Q: What surface of the target does the binder cover?

A: A mostly helical face, mixing hydrophobic and charged side chains, on a Sel1 repeat family protein from an unclassified Acinetobacter; the sequence may be a single domain. The binder is a nanobody, and numbering runs sequentially along each chain. All structures and outcomes here are computed rather than measured.

Q: These are the starting sequences.

Target: MNFRLYFLPLVIVFFLSSCSSSSSEPLILSEQQEKNILNEYKGLLEKKKYEKAYKKLLTLENVNNISSYAKNELGNFYENGIYVDKNLDSALKYYAEAGNENYIPAIYNVGRVRLEQGYYTEAASIFKEIENRFLS

Nanobody: QVQLVESGGGLVQPGGRLRLSCAASGFRFYIFDMQWYRQSPGTERELVAAIDFIENKTDYGDSVKGRFTISRDNAKTTVYLEMNSLKPEDTATYYCSASNKKREYWGRGTQVTVSS

The predicted pose of the binder on its target:
């Protein structure tokens, strides 16, 4: 916990590159590992274990092949006040981060939140962009 | 191809006003923070104004507060800089930029000259 926060700047300066192979976390999850993680998360949702589900998502934000999904799910928690207080700004932050990774469901969710906020022209432009992407 | 195209620069007298526009294309403008920077010859590029995408929260350099106003129109994918009470010290090339956690884009700049 504290150890991780203090070492973020120091990760840039690696003097020991060879030792990471023995304890290195997979940067790429196998297809089966990804399925297992997602099934565990979905199971938590089905059992309404929302605190555990939320905390699980926080650990998945930086896992390359599920990062966008996890961020989009976090956006949904904030949009709907699941375990956390409803907060559309936080929802937009998470949806935008997933959208920056080209995760189209999250871009659609940005449009929905803008529509709810009354930004109708902006929302329409977002939905039109998504529509054009599928037509091409 | 990402484009940020600034316009509205020119020669203006002290006390005058200008409105800069930056037309954006080729990226999802509505999830990017937008900024105006400026640079005079022999100086570092400095932040003039910024506007985020979430709440349109704005921020300004100390030398322009109260005189300049940044705004954005996400539907038109355009950011603006309204410049009032211009001073010779405001003479610079003005650059539009767009940024998020992953990407940063820059325009080619437009010249603003404030001179008698």
């Amino acid at each position: 916990m504290n150890f991780r926060l203090y070492f973020l700047p120091l990760v840039i300066v690696f003097f020991l590159s060879s030792c990471s192979s023995s304890s290195s976390e997979p940067l790429i999850l196998s297809e089966q590992q990804e399925k297992n993680i997602l099934n565990e998360y979905k199971g938590l949702l089905e059992k309404k274990k929302y605190e555990k589900a939320y905390k699980k998502l926080l650990t998945l934000e930086n896992v390359n092949n599920i990062s966008s999904y996890a961020k989009n799910e976090l956006g949904n928690f904030y949009e709907n006040g699941i375990y956390v207080d409803k907060n559309l700004d936080s929802a937009l932050k998470y949806y935008a981060e997933a959208g920056n990774e080209n995760y189209i469901p999250a871009i659609y969710n940005v449009g929905r939140v803008r529509l709810e906020q009354g930004y109708y022209t902006e929302a329409a432009s977002i939905f039109k962009e998504i529509e054009n992407r599928f037509l091409s | 191809q990402v484009q940020l195209v600034e316009s509205g620069g020119g020669l203006v007298q002290p006390g005058g006003r200008l409105r800069l526009s930056c037309a954006a294309s080729g990226f999802r403008f509505y999830i990017f923070d937008m900024q105006w920077y400026r640079q005079s010859p022999g100086t570092e590029r400095e932040l003039v104004a910024a506007i985020d995408f979430i709440e349109n929260k704005t921020d300004y350099g100390d030398s322009v507060k109260g005189r300049f106003t940044i705004s954005r129109d996400n539907a038109k994918t355009t950011v603006y800089l309204e410049m009032n009470s211009l001073k010779p010290e405001d003479t610079a090339t003005y650059y539009c930029s767009a940024s998020n956690k992953k990407r940063e884009y820059w325009g080619r700049g437009t010249q603003v000259t404030v001179s008698s």

What happens with Arg28Lys in CDR1 and Ile54Thr in CDR2?

A: The variant ranks worse, so the start remains the running best. Arg28 hydrogen-bonds to target Asn102, lies against Ile107 and forms a salt bridge with Glu129. Ile54 rests on target Asp89 and Lys93. The variant has no reliable placement, and the two effects cannot be separated.

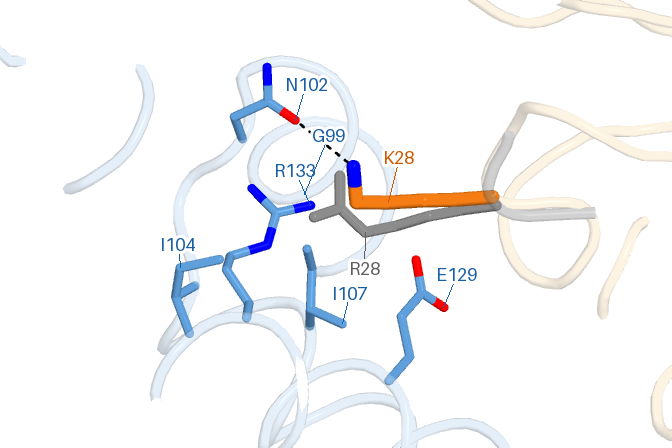
Arg28Lys is shown near target Asn102, Ile107 and Glu129, with the old side chain gray, the new one orange and target residues blue. In every panel, a dashed line is a polar contact in that particular model; some don't hold up in repeat predictions, and the text doesn't count them.

Q: And Arg28Tyr alone?

A: It ranks far worse and is dropped. Tyrosine cannot keep the salt bridge to target Glu129, which may matter in this setting, but the model finds no dependable pose to confirm that.

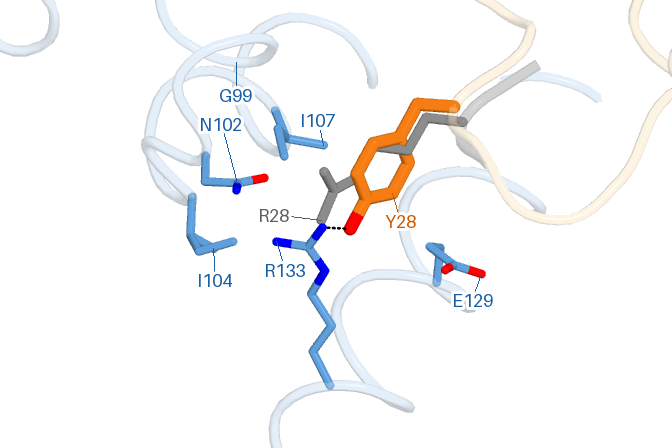
Arg28Tyr is shown with target Asn102, Ile107, Glu129 and Arg133.

Q: What about Ile31Leu in CDR1?

A: The predicted effect is positive, making this the running best. Isoleucine touches target Ala96 and Val110; leucine keeps both and adds Gly99 and Asn100. Branching farther from the backbone probably suits this patch of small residues. The pose shifts, and binder Glu55 leaves the like-charged target Asp89 to pair with Arg114.

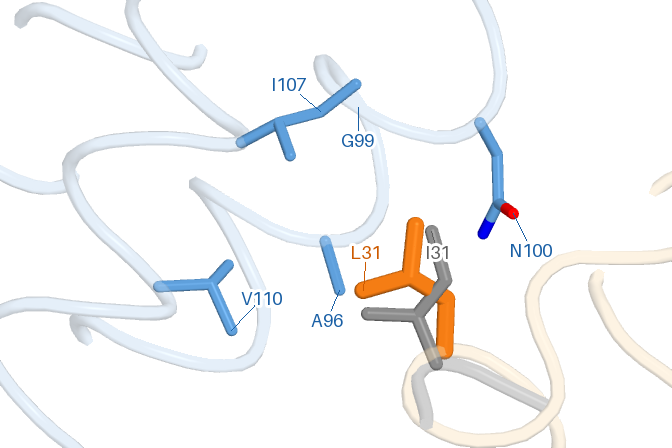
Ile31Leu is shown among target Ala96, Gly99, Asn100 and Val110.

Q: With Leu31 in place, how do Tyr30His in CDR1 and Glu55Tyr in CDR2 fare?

A: They rank far worse, with no trustworthy pose, and are discarded. Tyr30 contacts target Ile126 and hydrogen-bonds to Glu129, while Glu55 pairs with target Arg114. A smaller ring or the lost charge could be responsible.

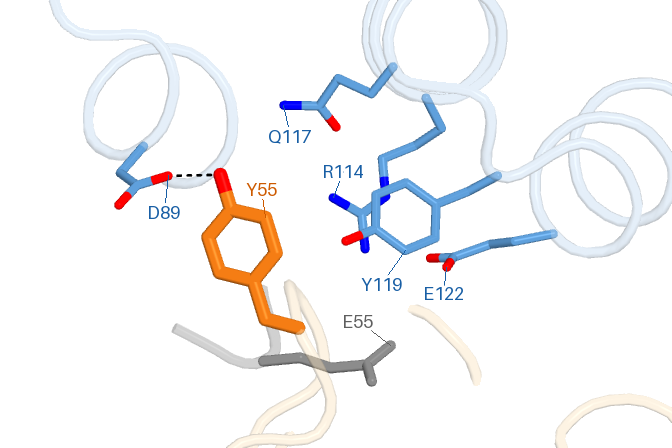
Glu55Tyr is shown near target Asp89, Arg114 and Glu122.

Q: What does Arg28Lys do by itself?

A: Its predicted effect is strongly negative, so Arg28 stays. Lysine keeps the charge but lacks the flat, branched tip that may let arginine engage target Asn102 and Glu129 together. The variant's placement is too uncertain to check this.

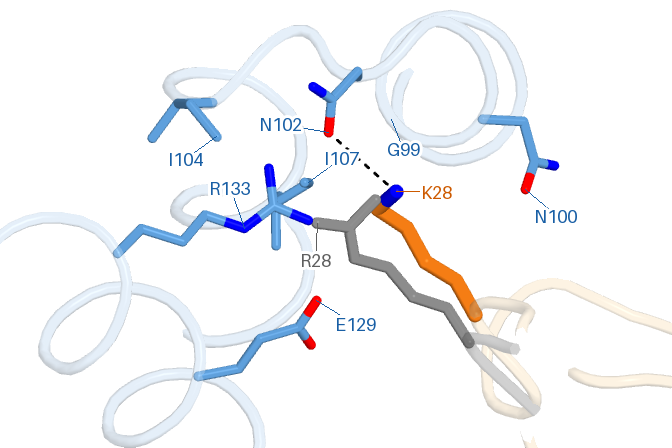
Arg28Lys is shown beside target Asn102, Ile107, Glu129 and Arg133.

Q: And Tyr30Leu?

A: This ranks far worse and is set aside. Leucine offers neither a ring against target Ile126 nor a hydroxyl for Glu129, and no convincing pose emerges. Hydrophobicity alone appears insufficient here.

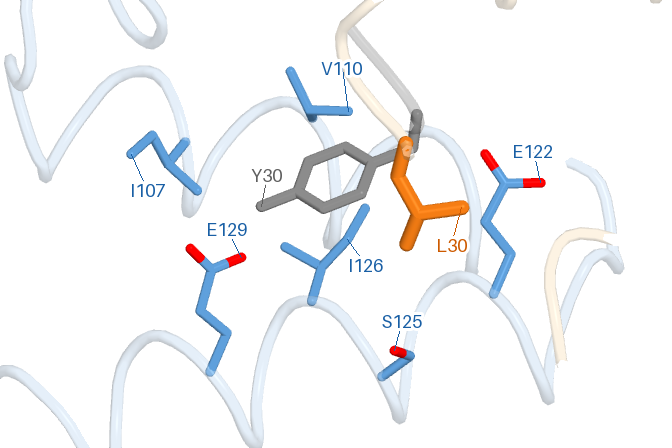
Tyr30Leu is shown with target Ile107, Ile126 and Glu129.

Q: What if Tyr30Gln and Ile54Glu are combined with Lys101Phe in CDR3?

A: The predicted effect is strongly negative, and none is kept. Together they remove the Tyr30 ring, put an acid where Ile54 meets target Asp89, Leu92 and Lys93, and eliminate Lys101's salt bridge to target Glu97. Any of these could explain the lack of a settled pose.

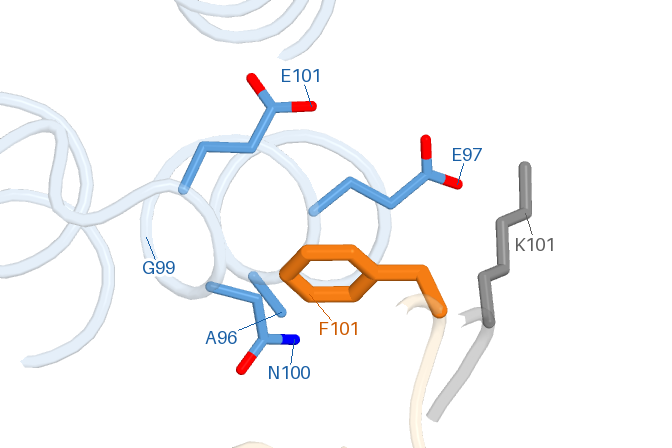
Lys101Phe, with the variant laid onto the earlier pose, is shown near target Glu97 and Glu101.

Q: How about Leu47Val in the framework with Ser99Trp in CDR3?

A: The pair ranks worse and is not retained. Neither original residue touches the target consistently. In a shifted pose, Val47 meets target Leu10 and Trp99 meets Ile12, in the hydrophobic stretch near the N-terminus. These added contacts do not explain the decline.

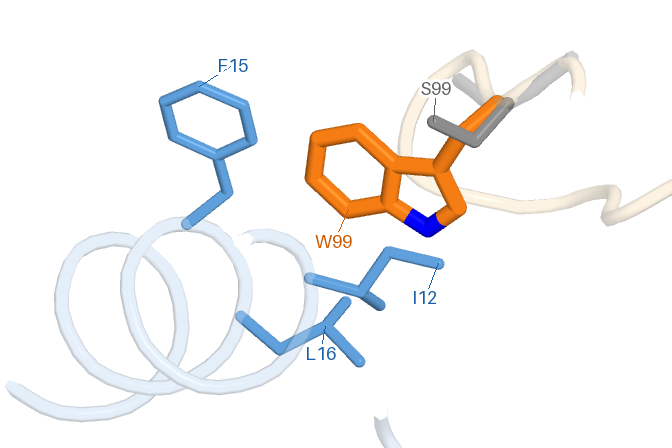
Ser99Trp, with the old binder laid onto the new pose, is shown near target Ile12, Phe15 and Leu16.

Q: And Tyr30Trp with Phe53Leu in CDR2?

A: Far worse is how this variant ranks, leaving the running best unchanged. Tryptophan may be too bulky beside target Ile126, or leucine may cover less than Phe53 does across target Leu92, Lys93 and Ala96. There is no reliable pose to tell which.

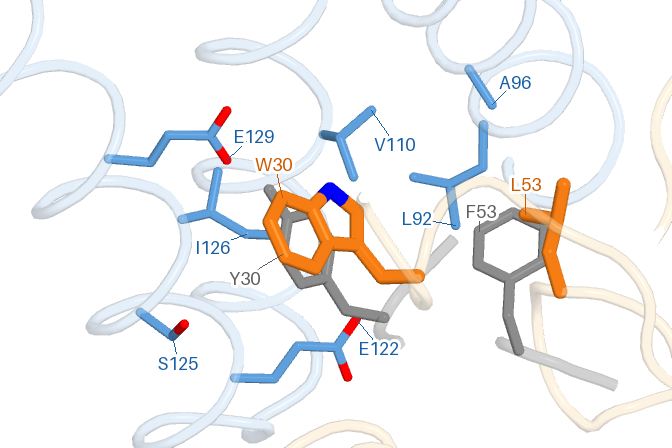
Tyr30Trp and Phe53Leu are shown with target Leu92, Ala96, Ile126 and Glu129.

Q: What comes of Arg28Tyr together with Glu55Arg?

A: It ranks better, and both substitutions carry forward. Tyr28 gives up the salt bridge to target Glu129 but still contacts that residue, Ile107 and Asn102. It also hydrogen-bonds to target Arg133, which Arg28 faced with a like charge. As the pose shifts, Arg55 pairs with target Asp89, replacing Glu55's bridge to Arg114 and its unfavorable closeness to Glu122. Since Arg28Tyr ranks far worse on the starting design, its value seems to depend on Leu31, Arg55 or both.

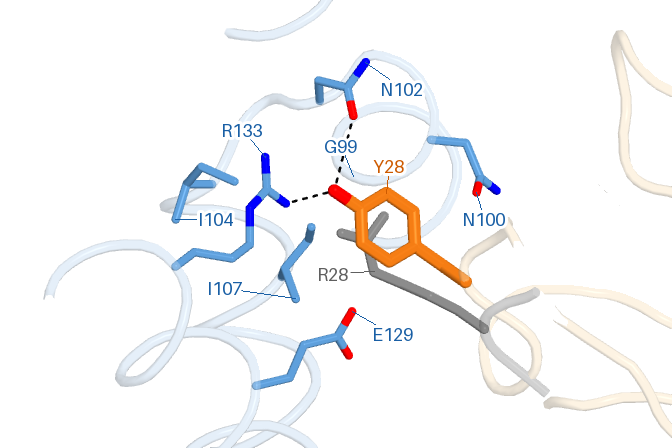
Arg28Tyr is shown among target Asn102, Ile107, Glu129 and Arg133.

Q: From there, what about Leu31Phe with Ile51Val in CDR2?

A: The predicted effect is strongly negative, so neither stays. Phenylalanine may crowd the space Leu31 fills between target Ala96, Gly99, Asn100 and Val110. Ile51 has no lasting target contact but could support its loop. The pose is unresolved, so both are conjectures.

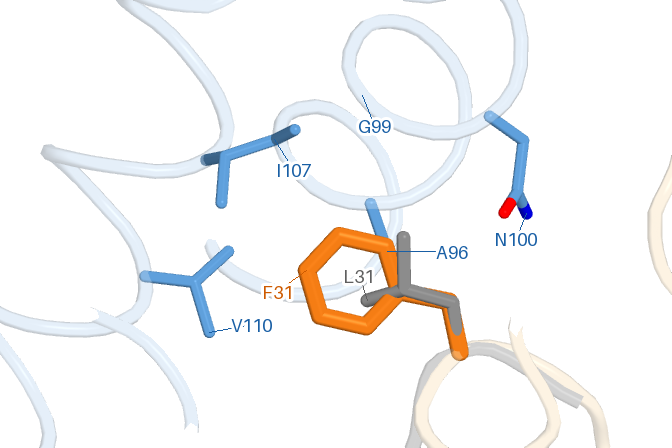
Leu31Phe is shown with target Ala96, Gly99, Asn100 and Val110.

Q: And Ile51Pro, Phe53Ser and Arg55Lys, all in CDR2?

A: They rank far worse and are dropped, with no credible placement. Serine removes the ring resting on target Ala96, lysine may pair differently with target Asp89, and proline could distort the backbone.

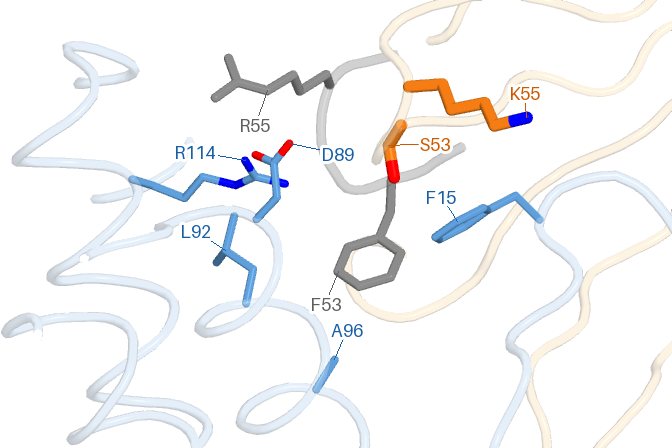
Arg55Lys and Phe53Ser, with the variant laid onto the earlier pose, are shown near target Asp89, Ala96 and Arg114.

Q: How do Ala50Leu, Ile51Phe and Ile54Thr fare in that loop?

A: This variant ranks far worse and is left behind. Thr54 still touches target Asp89 but loses Ile54's contacts with Leu92 and Lys93 and its backbone hydrogen bond to Arg114. The pose moves, breaking Arg55's salt bridge and the hydrogen bond from framework Asn74 to target Glu122. Positions 50 and 51 make no steady target contact, though their added bulk may reshape the loop.

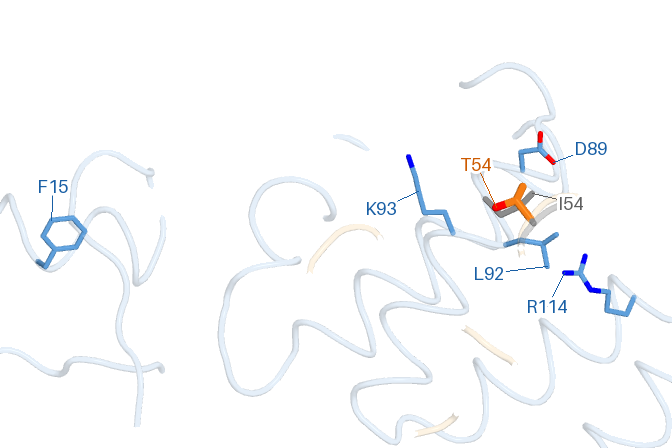
Ile54Thr is shown with target Asp89, Leu92, Lys93 and Arg114.

Q: What about Phe32Trp in CDR1, with Arg103Asn and Glu104Leu in CDR3?

A: The predicted effect is positive, and all three enter the running best. Phe32 only leans on target Asn100, whereas Trp32, whose ring carries an NH donor, also hydrogen-bonds to it. Binder positions 103 and 104 lack steady target contacts before and after. The new bond is a plausible cause, but the pose also shifts and no variant isolates it.

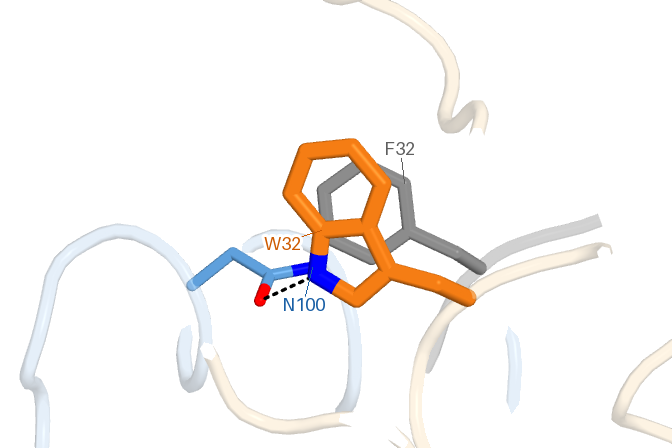
Phe32Trp is shown beside target Asn100.

Q: And Ile54Ser with Lys101Tyr?

A: The result ranks far worse, so both are discarded. Serine has little surface to lay against target Leu92 and Lys93, and tyrosine cannot form Lys101's salt bridge with target Glu97. The model gives no dependable arrangement.

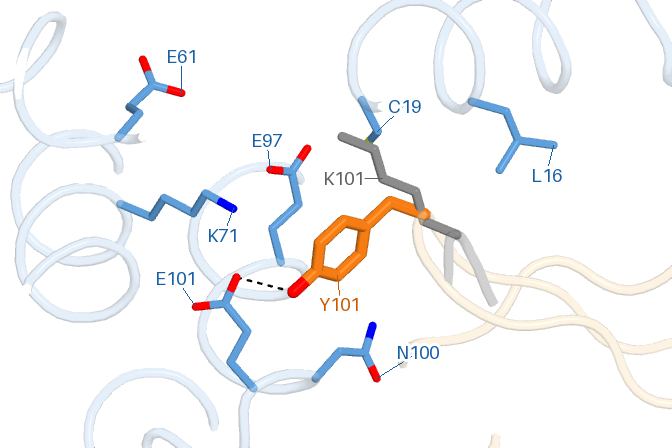
Lys101Tyr is shown near target Glu97, Asn100 and Glu101.

Q: What happens with Ser99Met and Lys101Trp?

A: The predicted effect is strongly negative, and the running best stands. In a shifted pose, Trp101 touches target Glu97 without the salt bridge, while Met99, like serine, makes no lasting target contact. This suggests that charge matters more than bulk at binder position 101.

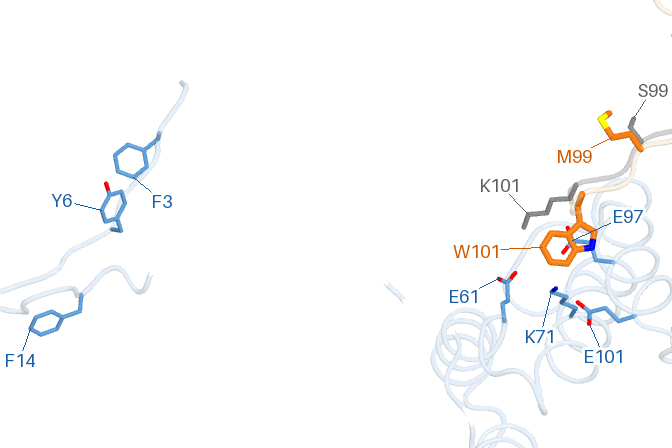
Lys101Trp and Ser99Met are shown with target Tyr6, Glu97 and Glu101.

Q: And Tyr30Phe with Lys102Ser and Leu104Ser in CDR3?

A: The variant ranks about the same and is not adopted. Phe30 keeps target Ile107 and Ile126 but loses Glu129, and in the shifted pose Tyr28 loses target Gly99 and Asn102. Ser102 gives up a salt bridge to target Glu101 but also escapes the like-charged Lys71, while position 104 still has no steady contact. The ring at position 30 may matter more than its hydroxyl, though the changes could offset one another.

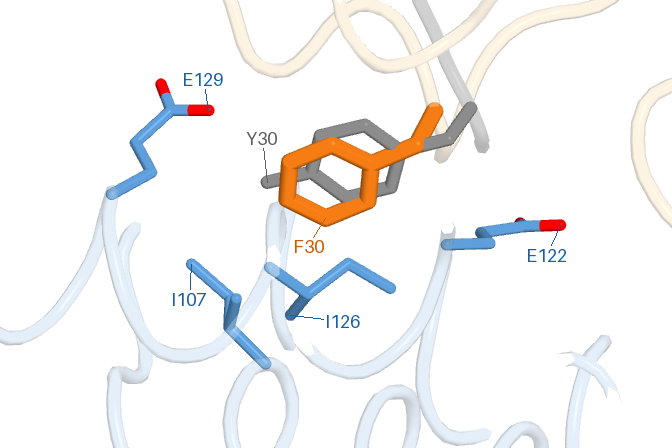
Tyr30Phe is shown with target Ile107, Ile126 and Glu129.

Q: Which design is best overall?

A: The one carrying Arg28Tyr, Ile31Leu, Phe32Trp, Glu55Arg, Arg103Asn and Glu104Leu. It ranks far better than the start, and its interface is predicted with confidence.

Its sequence is: QVQLVESGGGLVQPGGRLRLSCAASGFYFYLWDMQWYRQSPGTERELVAAIDFIRNKTDYGDSVKGRFTISRDNAKTTVYLEMNSLKPEDTATYYCSASNKKNLYWGRGTQVTVSS

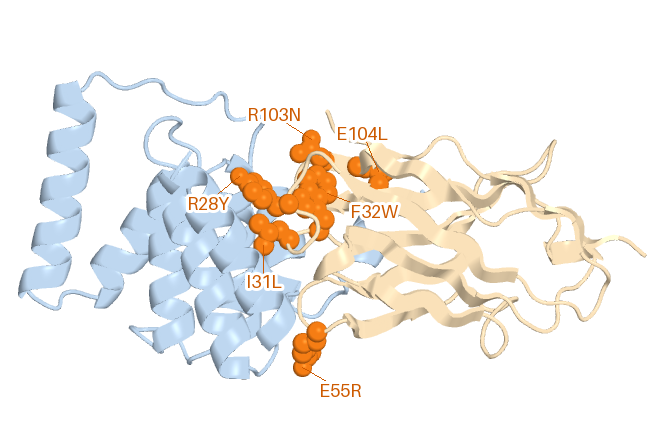
The whole final complex is shown with the target pale blue, the binder pale orange and side chains that differ from the start as orange spheres.

Q: What does this target want from a binder?

A: In CDR1, the predictions favor leucine at 31 against target Ala96 and Val110, and a tyrosine or perhaps phenylalanine ring at 30 against target Ile107 and Ile126. Tryptophan at 32, bonded to target Asn100, belongs to a favored combination. Tyrosine at 28, linking target Asn102 and Arg133, is favored alongside Leu31 and Arg55.

Elsewhere they favor keeping hydrophobic Phe53 and Ile54 over the target helix from Asp89 to Ala96, with Arg55 and Lys101 facing target Asp89 and Glu97.

They disfavor lysine at 28 and leucine at 30. From combined substitutions, and so less certainly, they also argue against histidine, glutamine or tryptophan at 30, phenylalanine at 31, smaller residues at 53, polar ones at 54 and aromatics at 101.